Shaping a Minibinder for a Bradyrhizobium HdeA/HdeB Family Protein

A tryptophan presents its broad ring from one helix of our target, an HdeA/HdeB family protein from Bradyrhizobium. It shares the binding site with nonpolar valines and leucines, several glutamines and a scattering of charged residues.

The target sequence is: MIKRALIAALVFVAPACRVSAQDAKVSVDMIGIGRMSCAHWQSTQAHRLEGTIWIYGFWTGLNYVAAASDQTQAKIDVAAIAAQVEKTCAQQTSQPLASAVWTTYLESKR

Our starting minibinder, 83 residues long, is: SEAELRRLQARARRYRRYIRMTQEEIDKVKDALEKLAANDDMDEDEKRRKRTALETFLFLYRGHRSDLEAFLADTEAQIAALQ

A model of the two together, with the target as the first chain:
């Protein structure tokens, strides 16, 4: 009696690639080390220094846009910013540094 | 494992909260743009500068919302794979 093996040729597209119900799709290209992961930021002392400077620059940019738009700026001690971003990075070290900074910024406005 | 599922579910809840917070900022700026467009008494150069700032805000925050939505979708896919 010959047993037939069924081929499961699975060519799947990840089901979460698109969300069609949203307002407008926007993509923002991050420039510099902020597009790299939190793990990359923490991988060497040179990357930690470069990423920390980048964090302050991006934070200032978010405050600039908020100020120019009459929106609330983040209110956090400057000395605490990098430590708070490290806490956010610890939630998922594979996330982009820019995303971790932005999340920390939003938390700091509350 | 049950512990991993709980960690992923907590992560998904955080991303949903961050998406909501980002959307709230977007909605405030959209309202500000409407009010700016209706202001007939403002100097045209000042109006243009404020419009540019508000549109920059929208562009940046919509990008952040899109990133957070992608992270949430990936997290939800991982949850589904464990069930």
């Amino acid at each position: 009696m010959i047993k037939r093996a069924l081929i499961a040729a699975l060519v799947f597209v990840a089901p979460a690639c698109r969300v069609s119900a949203q307002d407008a799709k926007v993509s923002v290209d991050m420039i510099g080390i902020g597009r790299m992961s939190c793990a990359h930021w923490q991988s060497t002392q040179a990357h930690r220094l470069e990423g920390t400077i980048w964090i302050y620059g991006f934070w200032t940019g978010l405050n600039y846009v908020a100020a120019a738009s009459d929106q609330t700026q983040a209110k956090i001690d400057v000395a605490a910013i990098a430590a708070q971003v490290e806490k956010t990075c610890a939630q998922q070290t594979s996330q982009p540094l820019a995303s971790a900074v932005w999340t920390t910024y939003l938390e700091s406005k509350r | 494992s049950e512990a991993e599922l709980r960690r992923l579910q907590a992560r998904a809840r955080r991303y949903r909260r961050y998406i909501r917070m980002t959307q709230e900022e977007i909605d405030k700026v959209k309202d500000a743009l409407e009010k700016l467009a209706a202001n007939d008494d403002m100097d045209e150069d000042e109006k243009r500068r404020k419009r540019t700032a508000l549109e920059t805000f929208l562009f940046l925050y919509r990008g952040h919302r899109s990133d957070l939505e992608a992270f949430l979708a990936d997290t939800e896919a991982q949850i589904a794979a464990l069930q």

Every structure here is predicted, and every verdict on binding is computed from those models rather than measured.

That tryptophan is the target's Trp102. At the outset, the binder's second helix lies against it and against target Val28, Val65 and Ser69, while the first helix runs from target Gln91 and Gln92 toward Glu107 and Lys109. Each variant is made from, and compared with, the best design so far, which we call the parent sequence.

Problem: Does H64W, in the second helix, hurt the binder's predicted binding?

Solution: No, it is essentially unchanged, and the parent sequence stays. Binder His64 rests against target Ser99 and Trp102. The tryptophan variant cannot be placed reliably, so we cannot say what the larger ring does.

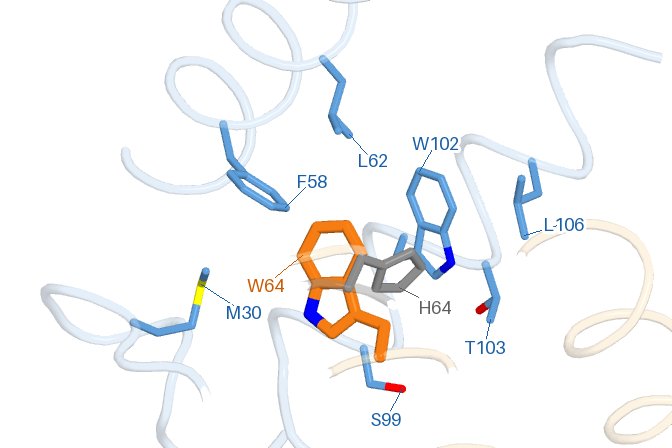
H64W is shown with the old side chain gray, the new one orange and target residues, including Ser99, Trp102 and Thr103, blue. In every panel, a dashed line is a polar contact in that particular model; some don't hold up in repeat predictions, and the text doesn't count them.

Problem: Label F57W, in the second helix, as a gain, a loss or neutral for predicted binding.

Solution: Gain. Binder Phe57 touches target Val65 and Gln71. Tryptophan keeps both and also reaches Leu62, Ala66, Trp102 and Tyr105, so its larger ring probably covers this mostly nonpolar patch more fully. F57W is carried forward.

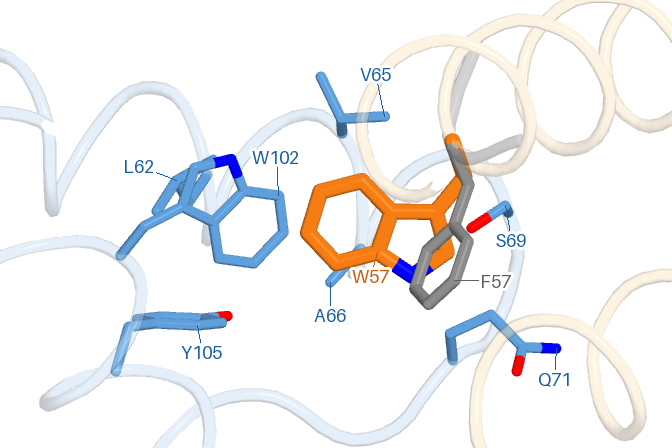
F57W appears among target Leu62, Val65, Trp102 and Tyr105, with the old binder laid onto the new pose.

Problem: True or false: with R14I in the first helix, the binder is predicted to bind less tightly than the parent sequence.

Solution: True, so we keep arginine. Binder Arg14 lies against target Gln91, whereas the isoleucine variant has no dependable placement. A branched, wholly nonpolar side chain may be a poor neighbour for that polar amide.

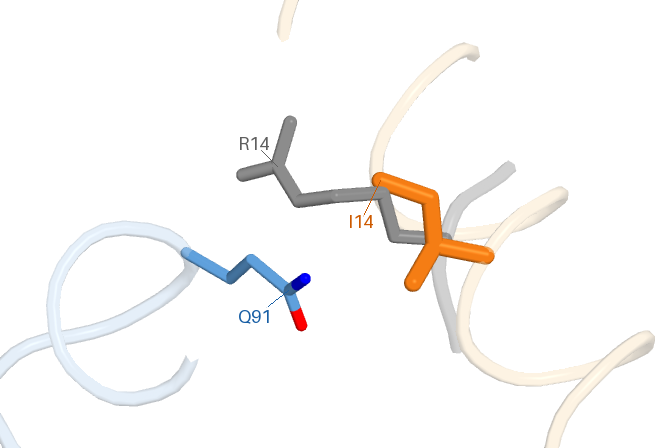
R14I is shown beside target Gln91.

Problem: Before we order R14N, should we expect it to hurt binding?

Solution: No, it is predicted to be essentially neutral, and the parent sequence stands. Asparagine only grazes target Gln91. Set beside isoleucine, this suggests that polarity matters more here than length or positive charge.

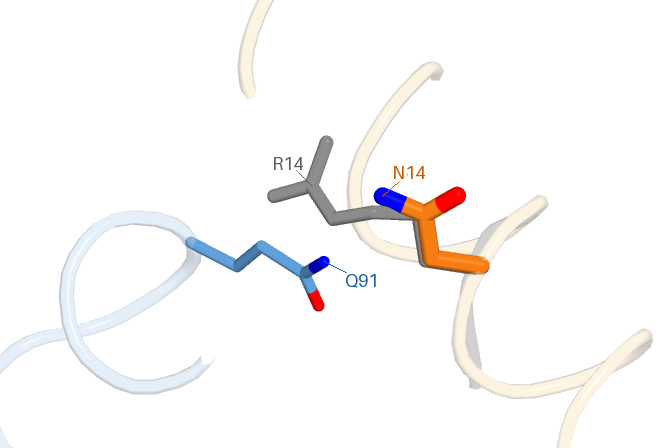
R14N is shown beside target Gln91.

Problem: Give a verdict on Y18H, in the first helix: tighter, looser or the same predicted binding?

Solution: The same, so tyrosine stays. Binder Tyr18 hydrogen-bonds to target Gln91 and leans on Thr103 and Glu107. Histidine still meets Thr103 and bonds to Glu107 instead, so one polar ring seems able to replace another. Elsewhere, binder Tyr61 gains contact with target Leu106, while binder His64 loses its hydrogen bond to target Thr103.

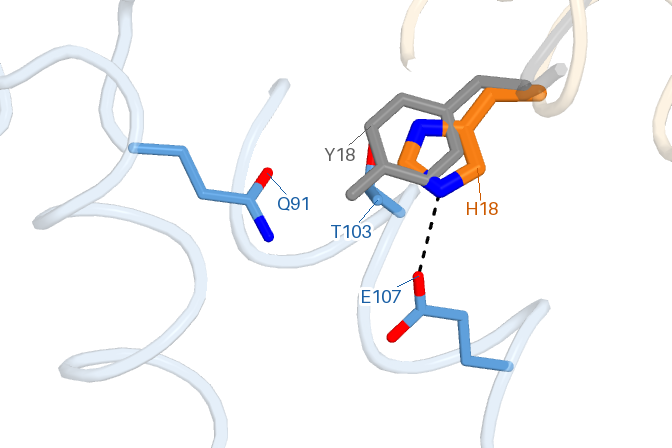
Y18H appears with target Gln91, Thr103 and Glu107.

Problem: Do R14T, E55W and Y61F, spread over both helices, hurt predicted binding?

Solution: Yes, and none is kept. In the parent sequence, binder Arg14 meets target Gln91, binder Glu55 has no consistent partner, and binder Tyr61 touches target Trp102 and hydrogen-bonds to Lys109. Phenylalanine lacks the hydroxyl for that bond, but with simultaneous changes and no trustworthy model of the complex, we cannot assign blame.

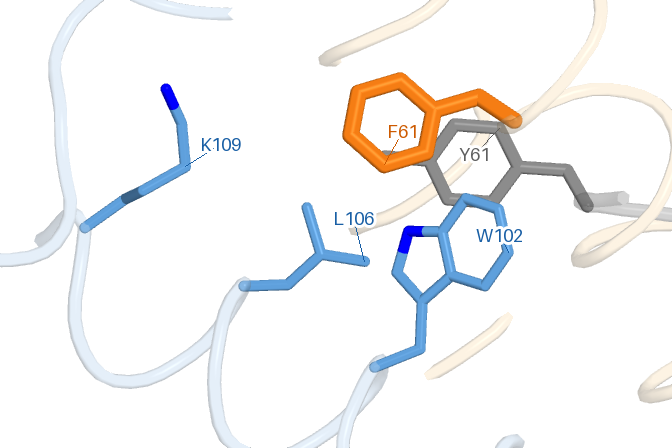
Y61F appears with target Trp102, Leu106 and Lys109.

Problem: Is R11S, in the first helix, a gain, a loss or neutral?

Solution: A loss in predicted binding, so it is dropped. Binder Arg11 lies along target Gln92. Serine may be too short to replace it, although the variant's position on the target is too uncertain to check.

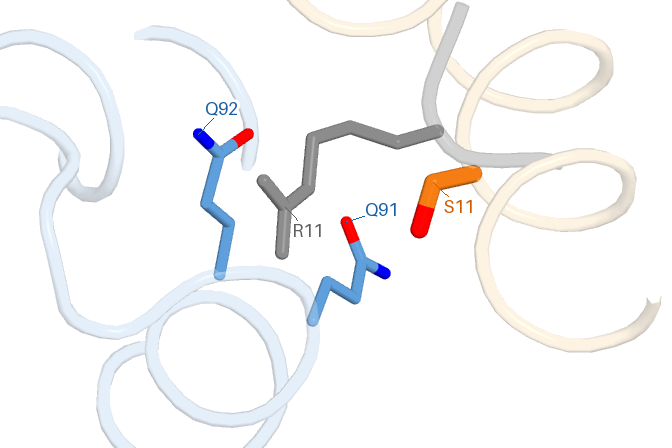
R11S is shown near target Gln91 and Gln92.

Problem: True or false: Y61L, in the second helix, loosens predicted binding.

Solution: False; it is predicted to bind more tightly, and Y61L joins the parent sequence. Leucine gives up tyrosine's hydrogen bond to target Lys109 but stays against Trp102. Binder Thr22 now reaches target Leu106, and binder Ala53 gains a backbone hydrogen bond to target Ser69. Perhaps the smaller nonpolar side chain lets both helices settle more snugly.

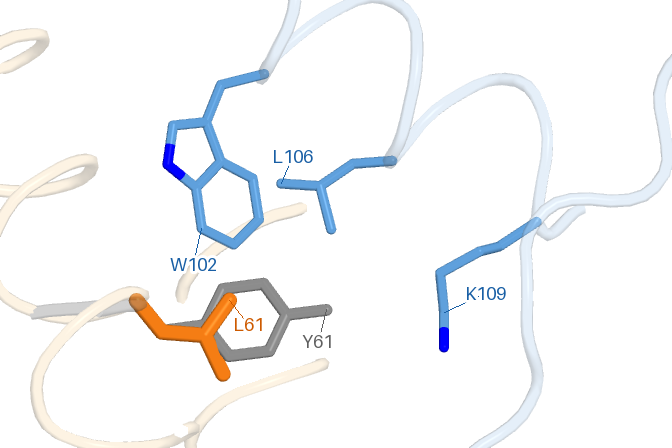
Y61L appears with target Trp102, Leu106 and Lys109.

Problem: Before R14H, K50Y and L54H go on the order sheet together, do they hurt binding?

Solution: Yes, predicted binding suffers greatly, and we discard them. Binder His14 still touches target Gln91. Binder Lys50 has a salt bridge to target Asp70, but tyrosine merely brushes Asp70 and Ala68. Binder His54, like leucine, packs and hydrogen-bonds at target Ser69, but it loses Gln71. The missing charge pair is a plausible cause, though no variant isolates it.

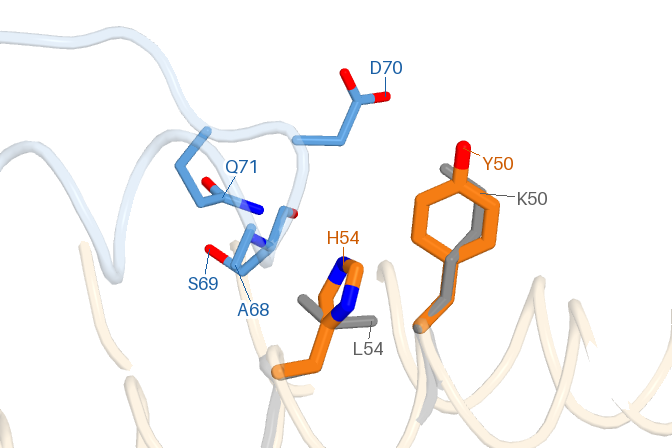
L54H and K50Y appear with target Ala68, Ser69, Asp70 and Gln71, with the old binder laid onto the new pose.

Problem: What is your verdict on R11K, R17P and L61Y together: tighter, looser or the same?

Solution: Much looser in the prediction, so the parent sequence stands. The changes replace binder Arg11 at target Gln92, remove binder Arg17's salt bridge to target Glu107, and restore tyrosine beside target Trp102. No reliable bound arrangement emerges. Proline tends to disrupt helices, but the other changes may share responsibility.

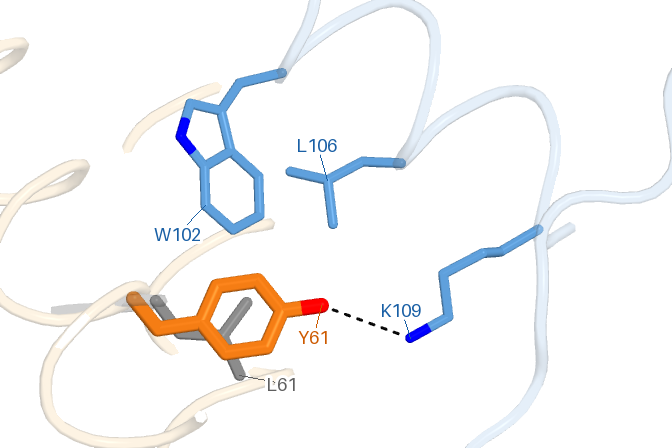
L61Y appears with target Trp102, Leu106 and Lys109.

Problem: Does E25A, in the first helix, hurt predicted binding?

Solution: Yes, so glutamate stays. Binder Glu25 rests on target Leu106 and forms a salt bridge with Lys109. With alanine the binder shifts, and this residue touches target Trp102 and makes a backbone hydrogen bond to Gln71. Binder Tyr18 trades its bond to target Gln91 for contacts with Leu106 and Glu107, while binder Arg11 and Arg14 leave target Gln92 and Gln91. The salt bridge may help hold the helix in register.

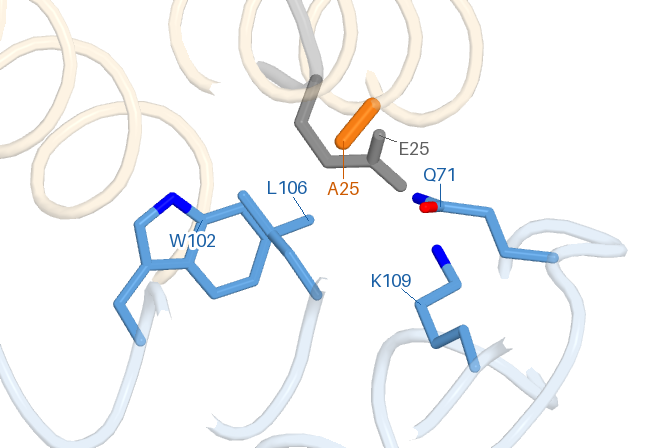
E25A appears with target Gln71, Trp102, Leu106 and Lys109.

Problem: Label the combination of E25A, W57L and G63A as a gain, a loss or neutral.

Solution: A large predicted loss, and it is set aside. Binder Glu25's bridge to target Lys109 goes, as does binder Trp57's ring against target Leu62, Val65, Ala66, Trp102 and Tyr105. Binder Gly63 only skims target Val26 and Val28. The variant cannot be positioned with confidence, but the earlier single changes cast suspicion on positions 25 and 57.

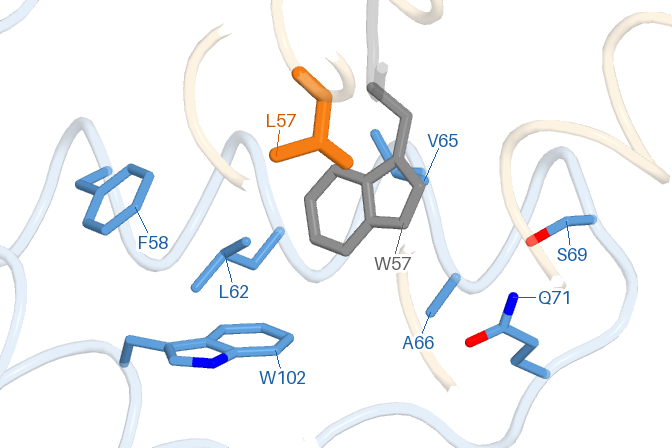
W57L appears among target Leu62, Val65, Ala66 and Trp102.

Problem: True or false: a variant with R11E, L60I and H64F is predicted to bind less tightly than the parent sequence.

Solution: True, by a wide margin, so none is adopted. Binder Glu11 adds a hydrogen bond to target Gln92. Binder position 60 moves from target Val28 to Val65. Binder Phe64 keeps target Trp102 and reaches Met30 and Phe58, but gives up histidine's contact with Ser99 and bond to Thr103. The first helix also rearranges its contacts, with binder Tyr18 losing its bond to target Gln91. New nonpolar contacts evidently guarantee nothing.

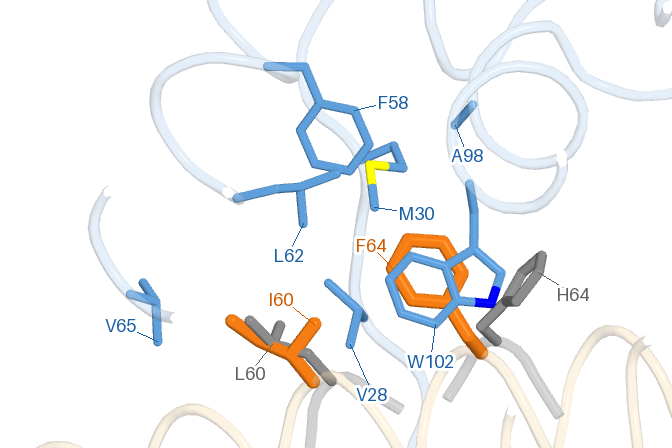
H64F and L60I appear among target Val28, Met30, Phe58, Val65 and Trp102.

Problem: Suppose we are about to order Y15K, in the first helix. Does it hurt binding?

Solution: No, it is actually predicted to help, and Y15K is carried forward. Lysine keeps the hydrogen bond to target Gln92 without tyrosine's packing. Binder Arg14 gains a hydrogen bond to the backbone of target Gln91, although binder His64 loses its bond to target Thr103. A flexible donor may suit this polar edge better than a bulky ring.

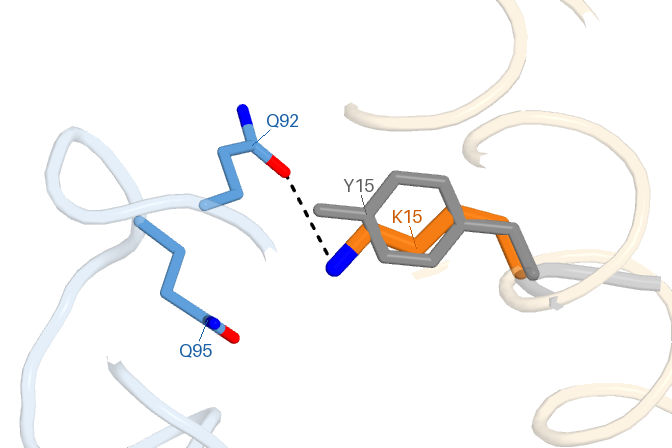
Y15K is shown near target Gln92 and Gln95.

Problem: Give a verdict on R11Q: tighter, looser or the same predicted binding?

Solution: Looser, so arginine stays. Glutamine lies against target Gln92 just as arginine does, and the contacts do not explain the difference.

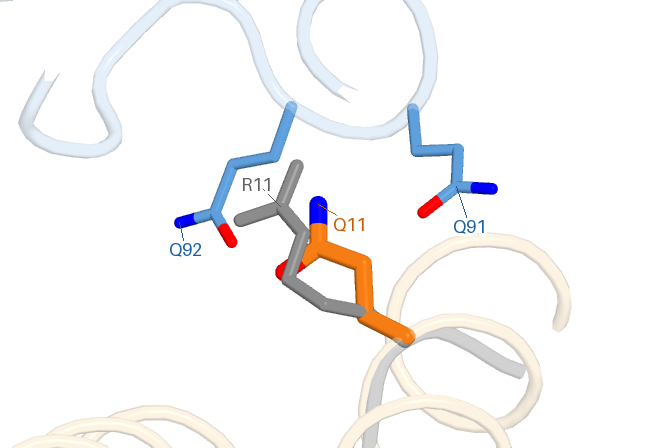
R11Q is shown near target Gln91 and Gln92.

Problem: Does G63A alone, in the second helix, hurt predicted binding?

Solution: No, it is essentially unchanged, and we keep glycine. The added methyl group settles against target Val26 and Ser27, where glycine scarcely reaches the loop, but binder Leu60 loses contact with target Trp102. These effects may cancel.

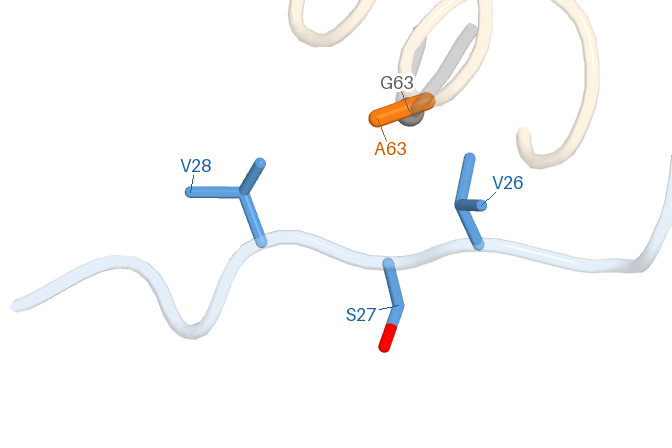
G63A appears with target Val26, Ser27 and Val28.

Problem: Would you label R11E alone a gain, a loss or neutral?

Solution: A predicted loss, and it is not kept. Glutamate retains the contact with target Gln92 and even adds a hydrogen bond. Since serine, glutamine and glutamate all fall short, arginine's length or positive charge may contribute something these contacts do not reveal.

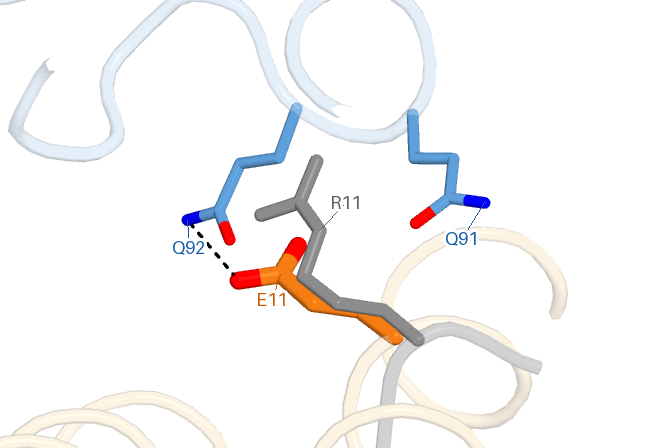
R11E is shown near target Gln91 and Gln92.

Problem: True or false: K30L in the first helix, with R62N and S66V in the second, weakens predicted binding.

Solution: False; it is roughly equal, and the parent sequence remains. Binder Arg62 gives up a salt bridge to target Asp23 and packing against Val26, while binder Lys30 and Ser66 have only glancing contacts with that loop to lose. The replacements lightly touch target Arg18, Ala21, Gln22 and Ala24. This edge seems tolerant.

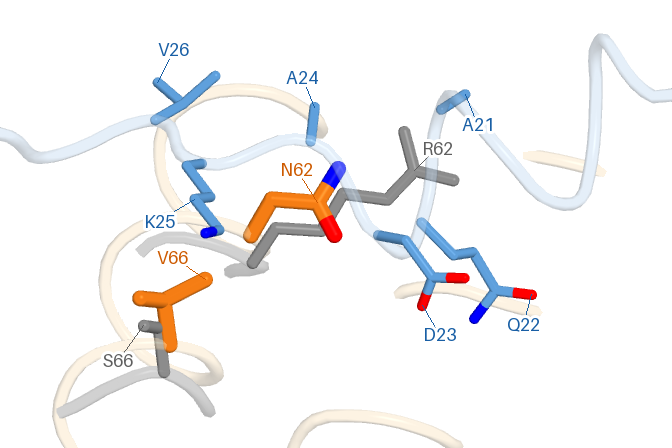
R62N and S66V appear beside the target stretch from Ala21 to Val26.

Problem: Before we order V29A in the first helix, with E69Q and A70D in the second, do they hurt binding?

Solution: No, together they are predicted to help, and all are kept. Binder Ala29, like valine, just grazes target Gln71. Binder position 69 loses its faint contact with target Lys25, while the binder's new Asp70 forms a salt bridge with that lysine. Binder His64 regains its bond to target Thr103, although binder Trp57 loses target Leu62 and Tyr105, and binder Leu60 loses target Trp102. The new charge pair is an attractive explanation, but it is never tested alone.

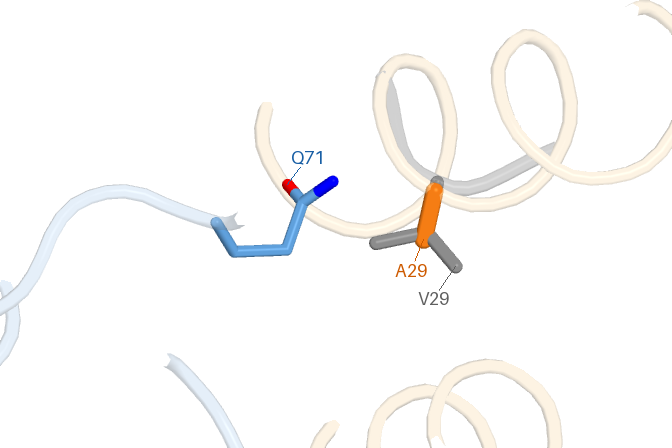
V29A is shown beside target Gln71.

The best design overall carries Y15K, V29A, F57W, Y61L, E69Q and A70D, and its predicted binding is far better than that of the start.

Its sequence is: SEAELRRLQARARRKRRYIRMTQEEIDKAKDALEKLAANDDMDEDEKRRKRTALETWLFLLRGHRSDLQDFLADTEAQIAALQ

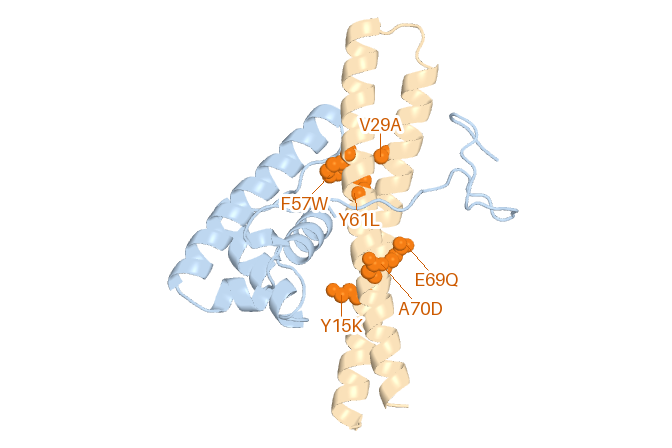
The whole final complex shows the target in pale blue, the binder in pale orange and the side chains that differ from the start as orange spheres.

What, then, does this target want? At the centre, the predictions favor nonpolar side chains sized to their places: tryptophan at binder position 57, against target Val65, Ala66 and Trp102, and the smaller leucine at binder position 61, also against Trp102. Beside them, binder His64 combines packing with a hydrogen bond to target Thr103, and a polar ring at binder position 18 meets target Thr103 and Glu107.

Toward target Gln91 and Gln92, the predictions favor arginine at binder position 11, a polar residue such as arginine or asparagine at 14, and lysine at 15. Around the rim they favor complementary charges, most clearly binder Glu25 with target Lys109. Binder Arg17, Lys50 and Asp70 pair with target Glu107, Asp70 and Lys25 respectively, though their support comes only from combined changes.

The predictions argue against replacing binder Arg11, putting isoleucine at 14 or trimming Glu25 to alanine. With less certainty, they also discourage proline within the first helix and leucine at 57. An extra contact is no reason by itself to keep a change, since it can come at the cost of others across the interface.